Designing a minibinder against a bacterial Aha1-like protein

The target is a protein of the activator of Hsp90 ATPase homolog 1-like family, from the Terrabacteria group. The sequence used here may be just one of its domains.

Target sequence: MAELVLDFQFTSSINQVWTALTDSNMLAKWMWKNDFKPVVGYKFTYRAEPNEWWDGIVEGQVLEVEEPHSLSYTWGTGPEVHTVVWTLTALEDGGTQLHLDQTGISEQPGALEGAKYGQMELVGKLEKLLAEA

The site combines a helix, running roughly from Ala111 to Lys128, with nearby strands and loops. The loops present Trp32, Trp53 and Trp54, the stretch from Thr77 to Glu80, and another from Ser106 to Gly110. The binder has 71 residues and three helices.

Starting binder: MKIKEMMDFVEKQVETSEDFAALFQFIARLEALVEISKDISDEDKKELREFFVKIYEKLAKKLKEKYGKRQ

Predicted starting complex, target first:
Amino acid sequence: MAELVLDFQFTSSINQVWTALTDSNMLAKWMWKNDFKPVVGYKFTYRAEPNEWWDGIVEGQVLEVEEPHSLSYTWGTGPEVHTVVWTLTALEDGGTQLHLDQTGISEQPGALEGAKYGQMELVGKLEKLLAEA
Amino acid sequence: MKIKEMMDFVEKQVETSEDFAALFQFIARLEALVEISKDISDEDKKELREFFVKIYEKLAKKLKEKYGKRQ
């Protein structure tokens, strides 16, 4: 199983980044339609655009919530299930460092790079969303 | 499963999709389903693994060009 580790920095406060990671309406703006709630044990779904071979559903379950510092959940859309851990650290300038640790990724060549750029695309949308707020 | 139709669709999606994060989830799902399938021969699984490698590499290149240079 492969592991992806990424770090992002925001000028937004830790509470703003936390809200963008945990509020279903905000998540829908930078990810997909969803019913996410930051409640340990809660089973959530996201819905991307469906096609002939996929209903677009990603499913997960919340593992840990330590507001505003740590959120973890399972994440999968078939037999492969990832564990996603987001860790937030307040910076002295008032901004936020967002740390991603994602495990369970396929060891098939290219899969880790695909996951990396998929996450970079989504977090890029998050950065744009928070810059416009 | 209509493997050739699926492969053609995936290649088209890599060229035309505007939601590459969703496309990655879809490709990862297909890869995982192929690996656990009892209805796909070992020879066909080998061919599909090579196909997924090419697709992942193509997707990573497009995303790096789109987001690695603009961010």

Every structure and every effect on binding described here is computed, not measured. Each candidate is made from the incumbent, the best design so far, and compared with it. Substituted residues always belong to the binder, and the partners they touch belong to the target.

We begin with glycine in place of Glu5, leucine in place of Phe26 and leucine in place of Ala32. Glu5 lies against the target's Trp53, Phe26 against Asn51, Trp53 and Trp54, and Ala32 against Pro79. On the matter of these substitutions, predicted binding suffers. Gly5 scarcely reaches Trp53, and Leu26 gives up Asn51, while Leu32 stays on Pro79. Thinner cover of the tryptophan loop is a plausible cause.

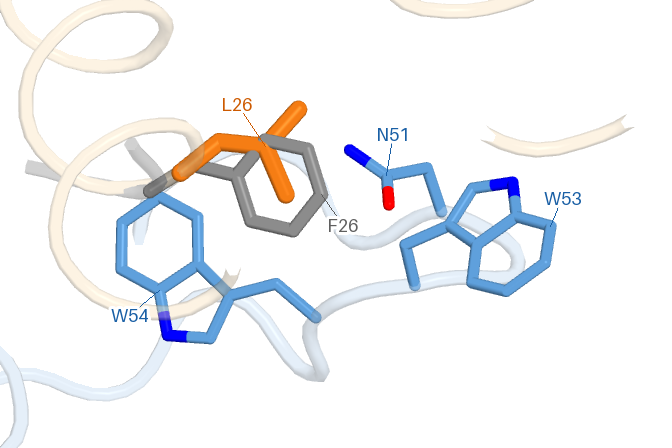
Leucine (orange) in place of the binder's Phe26 (gray), beside the target's Asn51, Trp53 and Trp54 (blue). Here and below, any dashes link polar atoms that lie close in one sampled model; the text goes by what most predictions agree on, which may be fewer bonds.

The second candidate has tryptophan in place of Glu18, which only grazes Glu121, and glutamate in place of Ala28, which has no regular partner. Computed for this pair: essentially unaltered binding. Trp18 stays peripheral. Glu28 hydrogen-bonds to His82 and the backbone of Ser106, but repulsion from nearby Glu80 may cancel the gain. The incumbent stays.

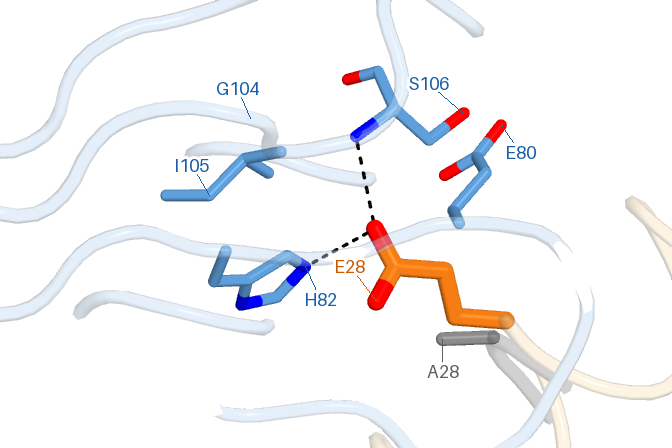
Glutamate in place of Ala28, near the target's Glu80, His82 and Ser106.

Next come isoleucine in place of Ala22, leucine again in place of Phe26, and lysine in place of Leu63. Ala22 touches the target's Trp32, Phe26 the tryptophan loop, and Leu63 Tyr117. The binder bearing these is predicted to underperform the incumbent. Ile22 adds Ala48 and Trp54, and Lys63 forms a salt bridge with Glu121, but Leu26 retains only Trp54. Leucine at 26 has now accompanied a loss twice, which suggests that this loop prefers a broad aromatic face.

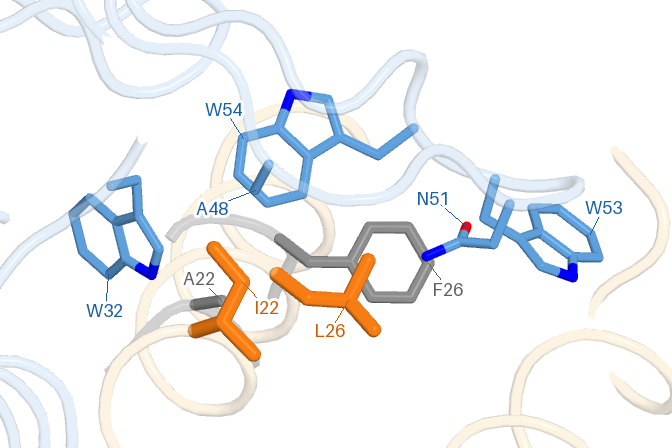
Leucine in place of Phe26 and isoleucine in place of Ala22, with the target's Trp32, Ala48, Asn51, Trp53 and Trp54.

Now take serine in place of Arg29 and valine in place of Ala60. The arginine lies along Trp54 and Thr77 and hydrogen-bonds to the Thr77 backbone, while Ala60 touches Tyr117. Predicted binding is about the same. Ser29 leaves Trp54 but finds the backbone of Gly78, and Val60 adds Glu113. A small polar residue can apparently serve this loop too, though the incumbent is retained.

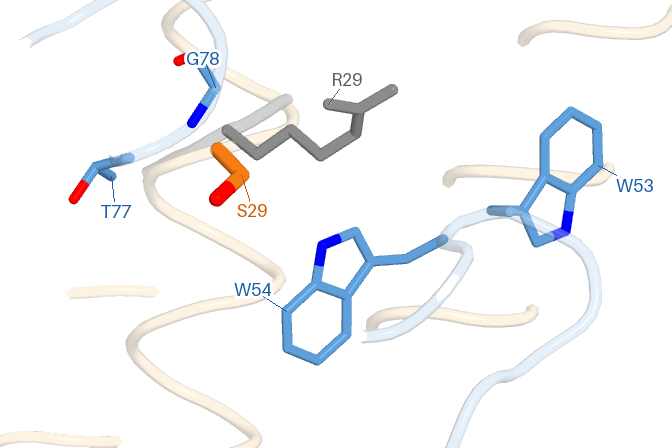
Serine in place of Arg29, with the target's Trp54, Thr77 and Gly78.

The fifth candidate puts proline in place of Glu5, arginine in place of Ala32 and serine in place of Tyr67. The old residues touch the target's Trp53, Pro79 and Glu121, respectively. Computed for this set: weaker binding. Arg32 extends to Glu80, but Pro5 hardly meets Trp53 and Ser67 loses touch with the target. Lost packing at both ends of the binder may be responsible, and proline can also disturb a helix.

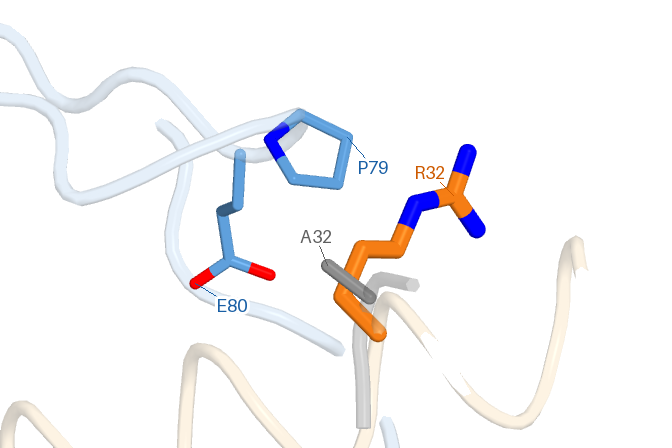
Arginine in place of Ala32, beside the target's Pro79 and Glu80.

Consider tyrosine in place of Asp19, tryptophan in place of Arg29 and serine in place of Val53. Asp19 hydrogen-bonds to the target's Trp32, Arg29 to the Thr77 backbone, and Val53 rests on Pro109. This binder falls short of the incumbent in the prediction. Trp29 adds contact with the target's Trp53 and Ser53 stays on Pro109, but both hydrogen bonds disappear. The extra aromatic surface seems not to repay them.

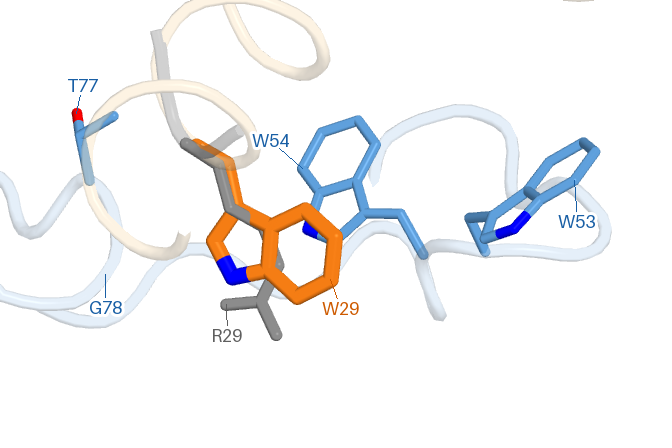
Tryptophan in place of Arg29, with the target's Trp53, Trp54 and Thr77.

The seventh candidate has methionine in place of Gln25, glutamine in place of Leu30 and phenylalanine in place of Tyr67. Gln25 touches Trp54 and hydrogen-bonds to Trp75, Leu30 has no steady partner, and Tyr67 lies on Glu121. Modelled binding is largely unaffected, so nothing is kept. Met25 trades the hydrogen bond for packing on Val58 and Thr77, Phe67 adds Met120, and Gln30 only brushes Trp53. Gains and losses appear to balance.

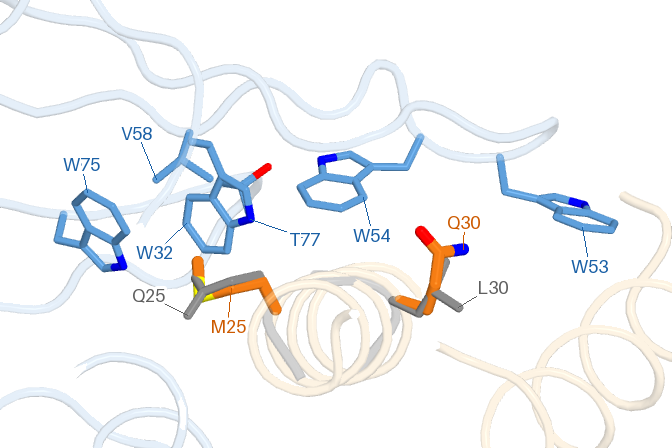
Methionine in place of Gln25 and glutamine in place of Leu30, with the target's Trp53, Trp54, Val58, Trp75 and Thr77.

We turn to tyrosine in place of Leu30, which makes no lasting contact, and phenylalanine in place of Leu33, which sits on Pro79. The calculation gives weaker binding. Neither ring engages the target, and the binder's Arg29 loses its bond to Thr77. The added bulk may shift the binder's second helix against the site.

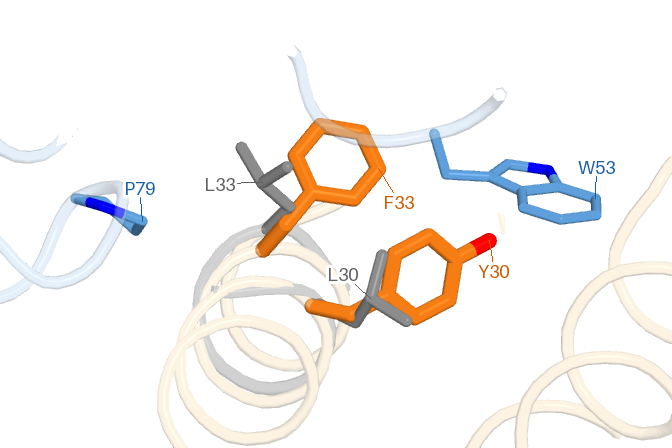
Phenylalanine in place of Leu33 and tyrosine in place of Leu30, with the target's Trp53 and Pro79.

The ninth candidate carries phenylalanine in place of Met6, which touches the target's Trp53, and glutamine in place of Arg29, which meets Trp54 and Thr77. It is predicted to perform like the incumbent, which stays. Phe6 keeps Trp53. Gln29 lacks the backbone hydrogen bond but packs on Trp54, Thr77 and Gly78, so neither that bond nor the positive charge looks indispensable.

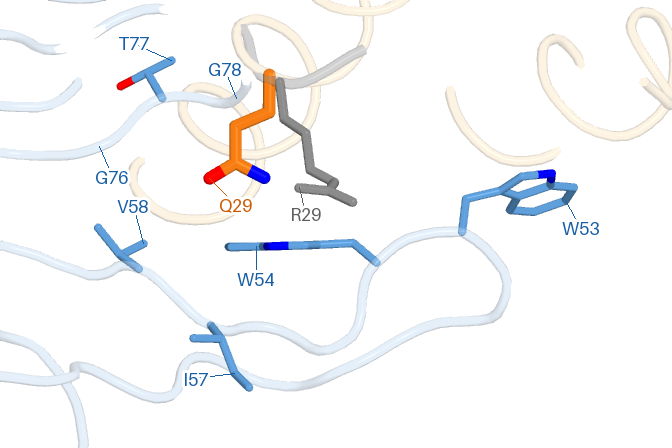
Glutamine in place of Arg29, with the target's Trp54, Thr77 and Gly78.

Next are tyrosine in place of Phe24, tyrosine in place of Lys64 and methionine in place of Lys66. Phe24 lies on Ala111, Gly114 and Ala115 of the target helix, Lys64 touches Tyr117, and Lys66 grazes Glu121. On the matter of these substitutions, predicted binding improves, and this candidate becomes the incumbent. Tyr24 keeps Gly114 and Ala115 and exchanges Ala111 for His82. Tyr64 stays on Tyr117, and Met66 has no steady contact. Small helix residues leave room for a ring, and reaching His82 may help, though the three substitutions cannot be separated.

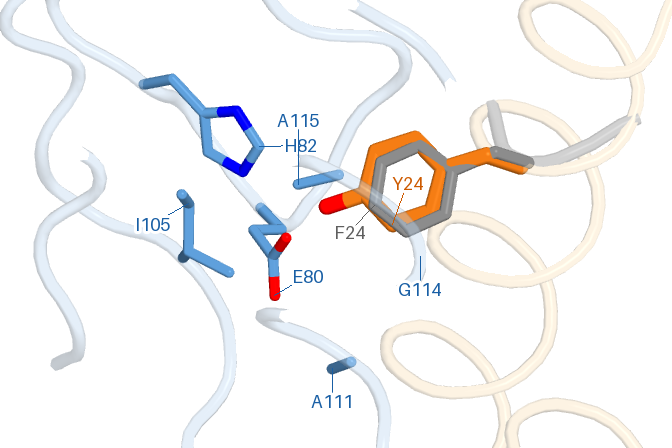
Tyrosine in place of Phe24, with the target's His82, Ala111, Gly114 and Ala115.

On this new background come lysine in place of Glu18, phenylalanine in place of Ala32 and aspartate in place of Val53. Glu18 skims Glu121, Ala32 touches Pro79, and Val53 meets Gln108 and Pro109. Computed for the three: much weaker binding. Lys18 remains peripheral and Asp53 hydrogen-bonds to Gln108. Phe32 takes up Pro79, but the binder's Leu33 loses it, and its Glu31 no longer bonds to Ser106. Crowding at Pro79 and the cost of stripping water from aspartate are both possible causes.

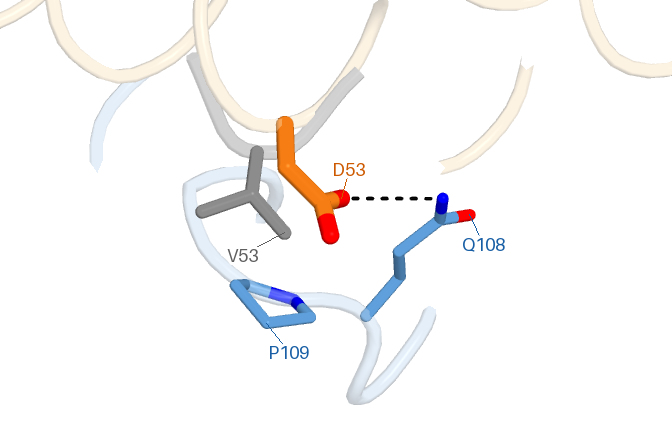
Aspartate in place of Val53, beside the target's Gln108 and Pro109.

The twelfth candidate has threonine in place of Gln25, which meets Trp54 and bonds to Trp75, and glutamine in place of Arg49, which makes a backbone hydrogen bond with Gln108. The binder bearing them is expected to underperform the incumbent. Gln49 preserves its bond, whereas Thr25 touches only Trp54, and the binder's Tyr24 slips off His82. The short, branched threonine probably cannot reach Trp75.

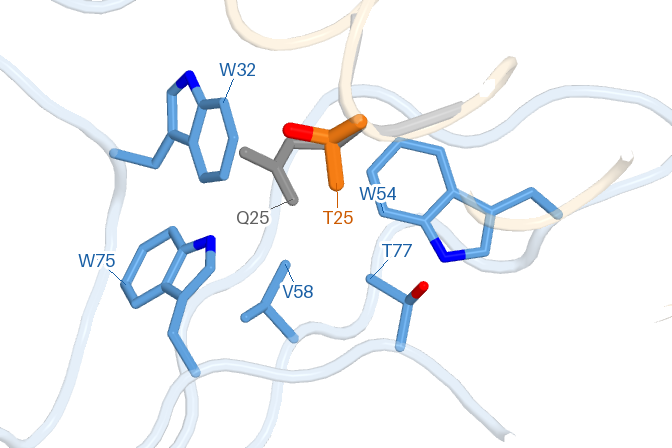
Threonine in place of Gln25, with the target's Trp54 and Trp75.

Now tryptophan goes in place of both Phe20 and Gln25, and tyrosine in place of Val53. Phe20 meets Glu121, Gln25 meets Trp54 and Trp75, and Val53 meets Gln108 and Pro109. Predicted binding suffers. Trp20 keeps the old contacts, and Tyr53 keeps only Pro109. Trp25 spreads from Trp54 to Glu80 and His82, but makes no hydrogen bond to Trp75, and the binder's Arg29 loses its bond to Thr77. More contact need not mean a better fit.

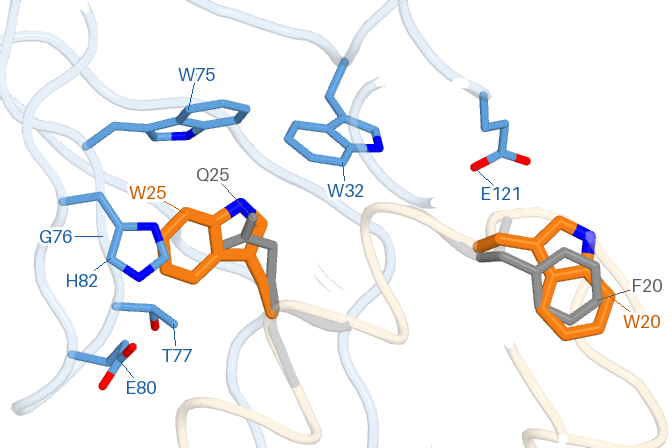
Tryptophan in place of Gln25 and of Phe20, with the target's Trp75, Thr77, Glu80, His82 and Glu121.

Take next glutamate in place of Asp19, the hydrogen-bond partner of the target's Trp32, and lysine in place of Arg29, which meets Trp54 and Thr77. The computed result is weaker binding. Lys29 reproduces the arginine's contacts, while Glu19 abandons Trp32 for a salt bridge with Lys125. As with tyrosine at 19, suspicion falls on the lost tryptophan bond.

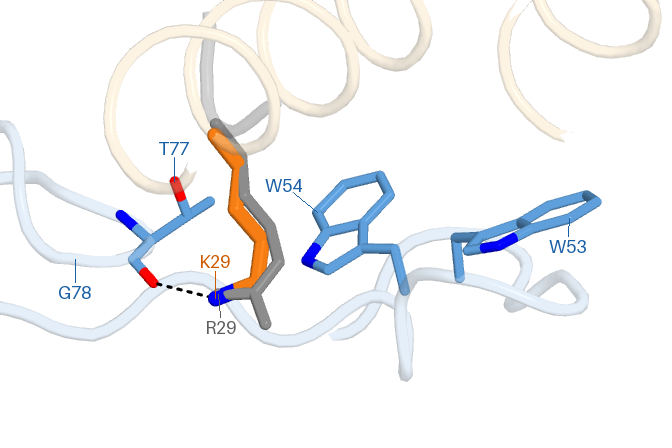
Lysine in place of Arg29, with the target's Trp54 and Thr77.

The fifteenth candidate has leucine in place of Phe9, lysine in place of Glu18 and alanine in place of Leu33. Phe9 covers Asn51 and Trp53, Glu18 is marginal to Glu121, and Leu33 sits on Pro79. This binder trails the incumbent in the prediction. Leu9 loses Asn51, Ala33 loses Pro79, and Lys18 adds little. The binder's Gln25 also leaves Trp75. Trimming two hydrophobic side chains probably loosens the fit.

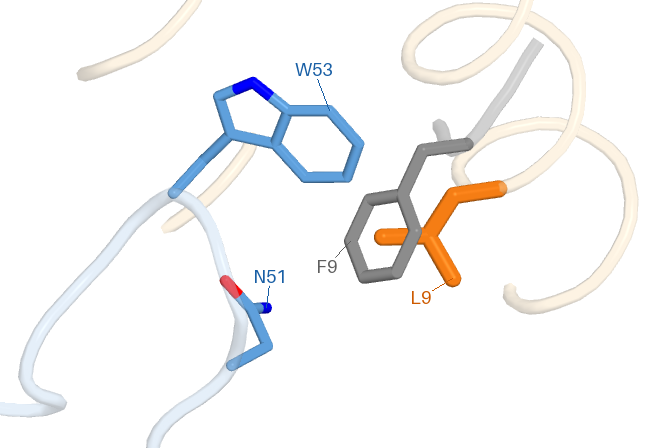
Leucine in place of Phe9, beside the target's Asn51 and Trp53.

We move to proline in place of Ala21, serine in place of Val53 and lysine in place of Tyr64, the last restoring the starting residue. Ala21 touches the target's Trp32, Gly118 and Leu122 and makes a backbone hydrogen bond with Glu121. Val53 meets Gln108 and Pro109, and Tyr64 meets Tyr117. Predicted binding improves, and all three pass into the new incumbent. Pro21 gives up the hydrogen bond but nestles against Trp32, Glu121 and Leu122. It sits near the start of its helix, where proline is well tolerated and may stiffen the backbone. Ser53 bonds to the Pro109 backbone, which it did not do in the earlier, weaker candidate, and Lys64 stays on Tyr117.

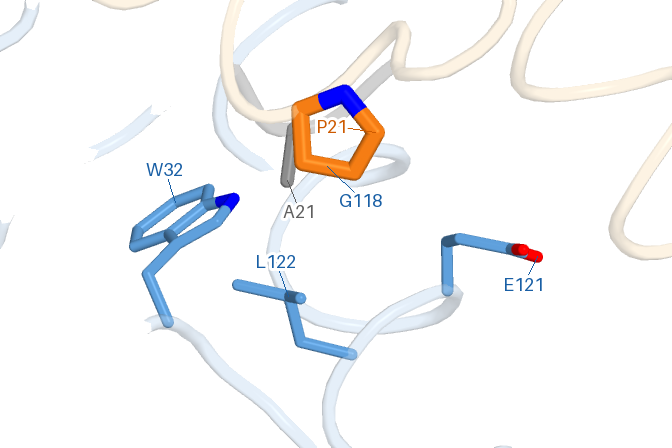
Proline in place of Ala21, with the target's Trp32, Gly118, Glu121 and Leu122.

The seventeenth candidate has asparagine in place of Gln25 and isoleucine in place of Tyr67. In the incumbent, Gln25 packs on Trp54, Val58 and Trp75 and hydrogen-bonds to Trp75 and Thr77, while Tyr67 lies on Tyr117 and Met120. Computed for this pair: tighter binding, so it becomes the incumbent. Asn25 sheds that packing, leans on Thr77 and keeps both hydrogen bonds. Ile67 adds Glu121. A shorter amide may make the same bonds while giving up less freedom of movement, although isoleucine may equally deserve the credit.

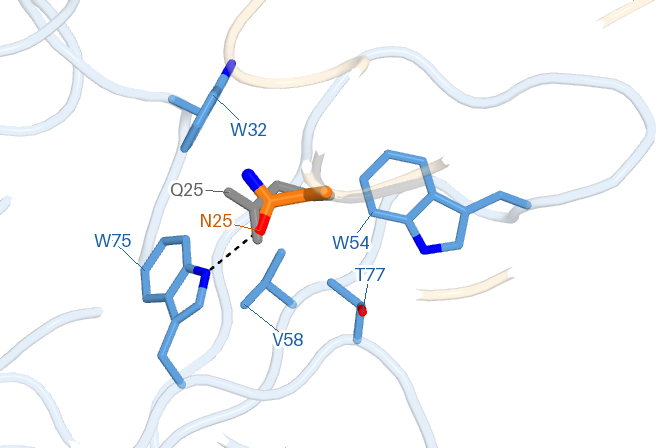
Asparagine in place of Gln25, with the target's Trp54, Val58, Trp75 and Thr77.

Now consider tryptophan in place of Ala22, histidine in place of Arg29 and leucine in place of Lys64. Ala22 touches the target's Trp32, Arg29 meets Trp54 and Thr77, and Lys64 meets Tyr117. The binder bearing these is predicted to underperform the incumbent. Trp22 reaches Glu49 and Trp54, but the binder's Asp19 and Pro21 both lose Trp32, perhaps pushed away by the large ring. His29 gives up Thr77, and Leu64 leaves the interface.

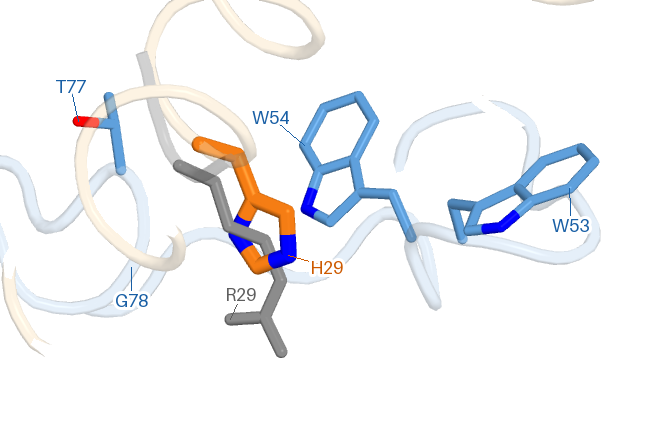
Histidine in place of Arg29, with the target's Trp54 and Thr77.

The best design overall is therefore the seventeenth candidate. It differs from the start by Pro21, Tyr24, Asn25, Ser53, Met66 and Ile67, and is predicted to bind far better, with a confidently modelled interface.

Final binder: MKIKEMMDFVEKQVETSEDFPALYNFIARLEALVEISKDISDEDKKELREFFSKIYEKLAKKLKEMIGKRQ

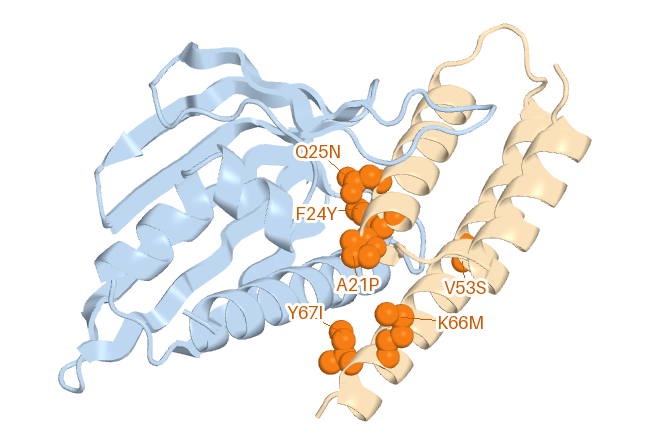
The final complex, with the target pale blue, the binder pale orange and the side chains that differ from the start as orange spheres.

What does this target want? Since the substitutions came in groups, the preferences are inferred. The binder's second helix carries much of the interface. There the predictions favor proline at 21 and alanine at 22 against the target's Trp32, with aspartate just before them at 19 to hydrogen-bond to it. They favor tyrosine at 24 between the target helix and His82, and a compact amide at 25 bonding to Trp75 and Thr77. The loop from Asn51 to Trp54 is best covered by phenylalanines at binder positions 9 and 26, and Pro79 by alanine at 32 and leucine at 33. Position 29 keeps arginine, with serine and glutamine apparently tolerated. On the third helix, the predictions favor serine at 53 against Pro109 and a hydrophobic residue at 67 beside Tyr117 and Met120.

The predictions disfavor added bulk at binder positions 22 and 32, tryptophan or threonine at 25, aspartate or tyrosine at 53, and leucine for the phenylalanines at 9 and 26. New salt bridges at the rim do not rescue candidates that give up their contacts with the target's tryptophans.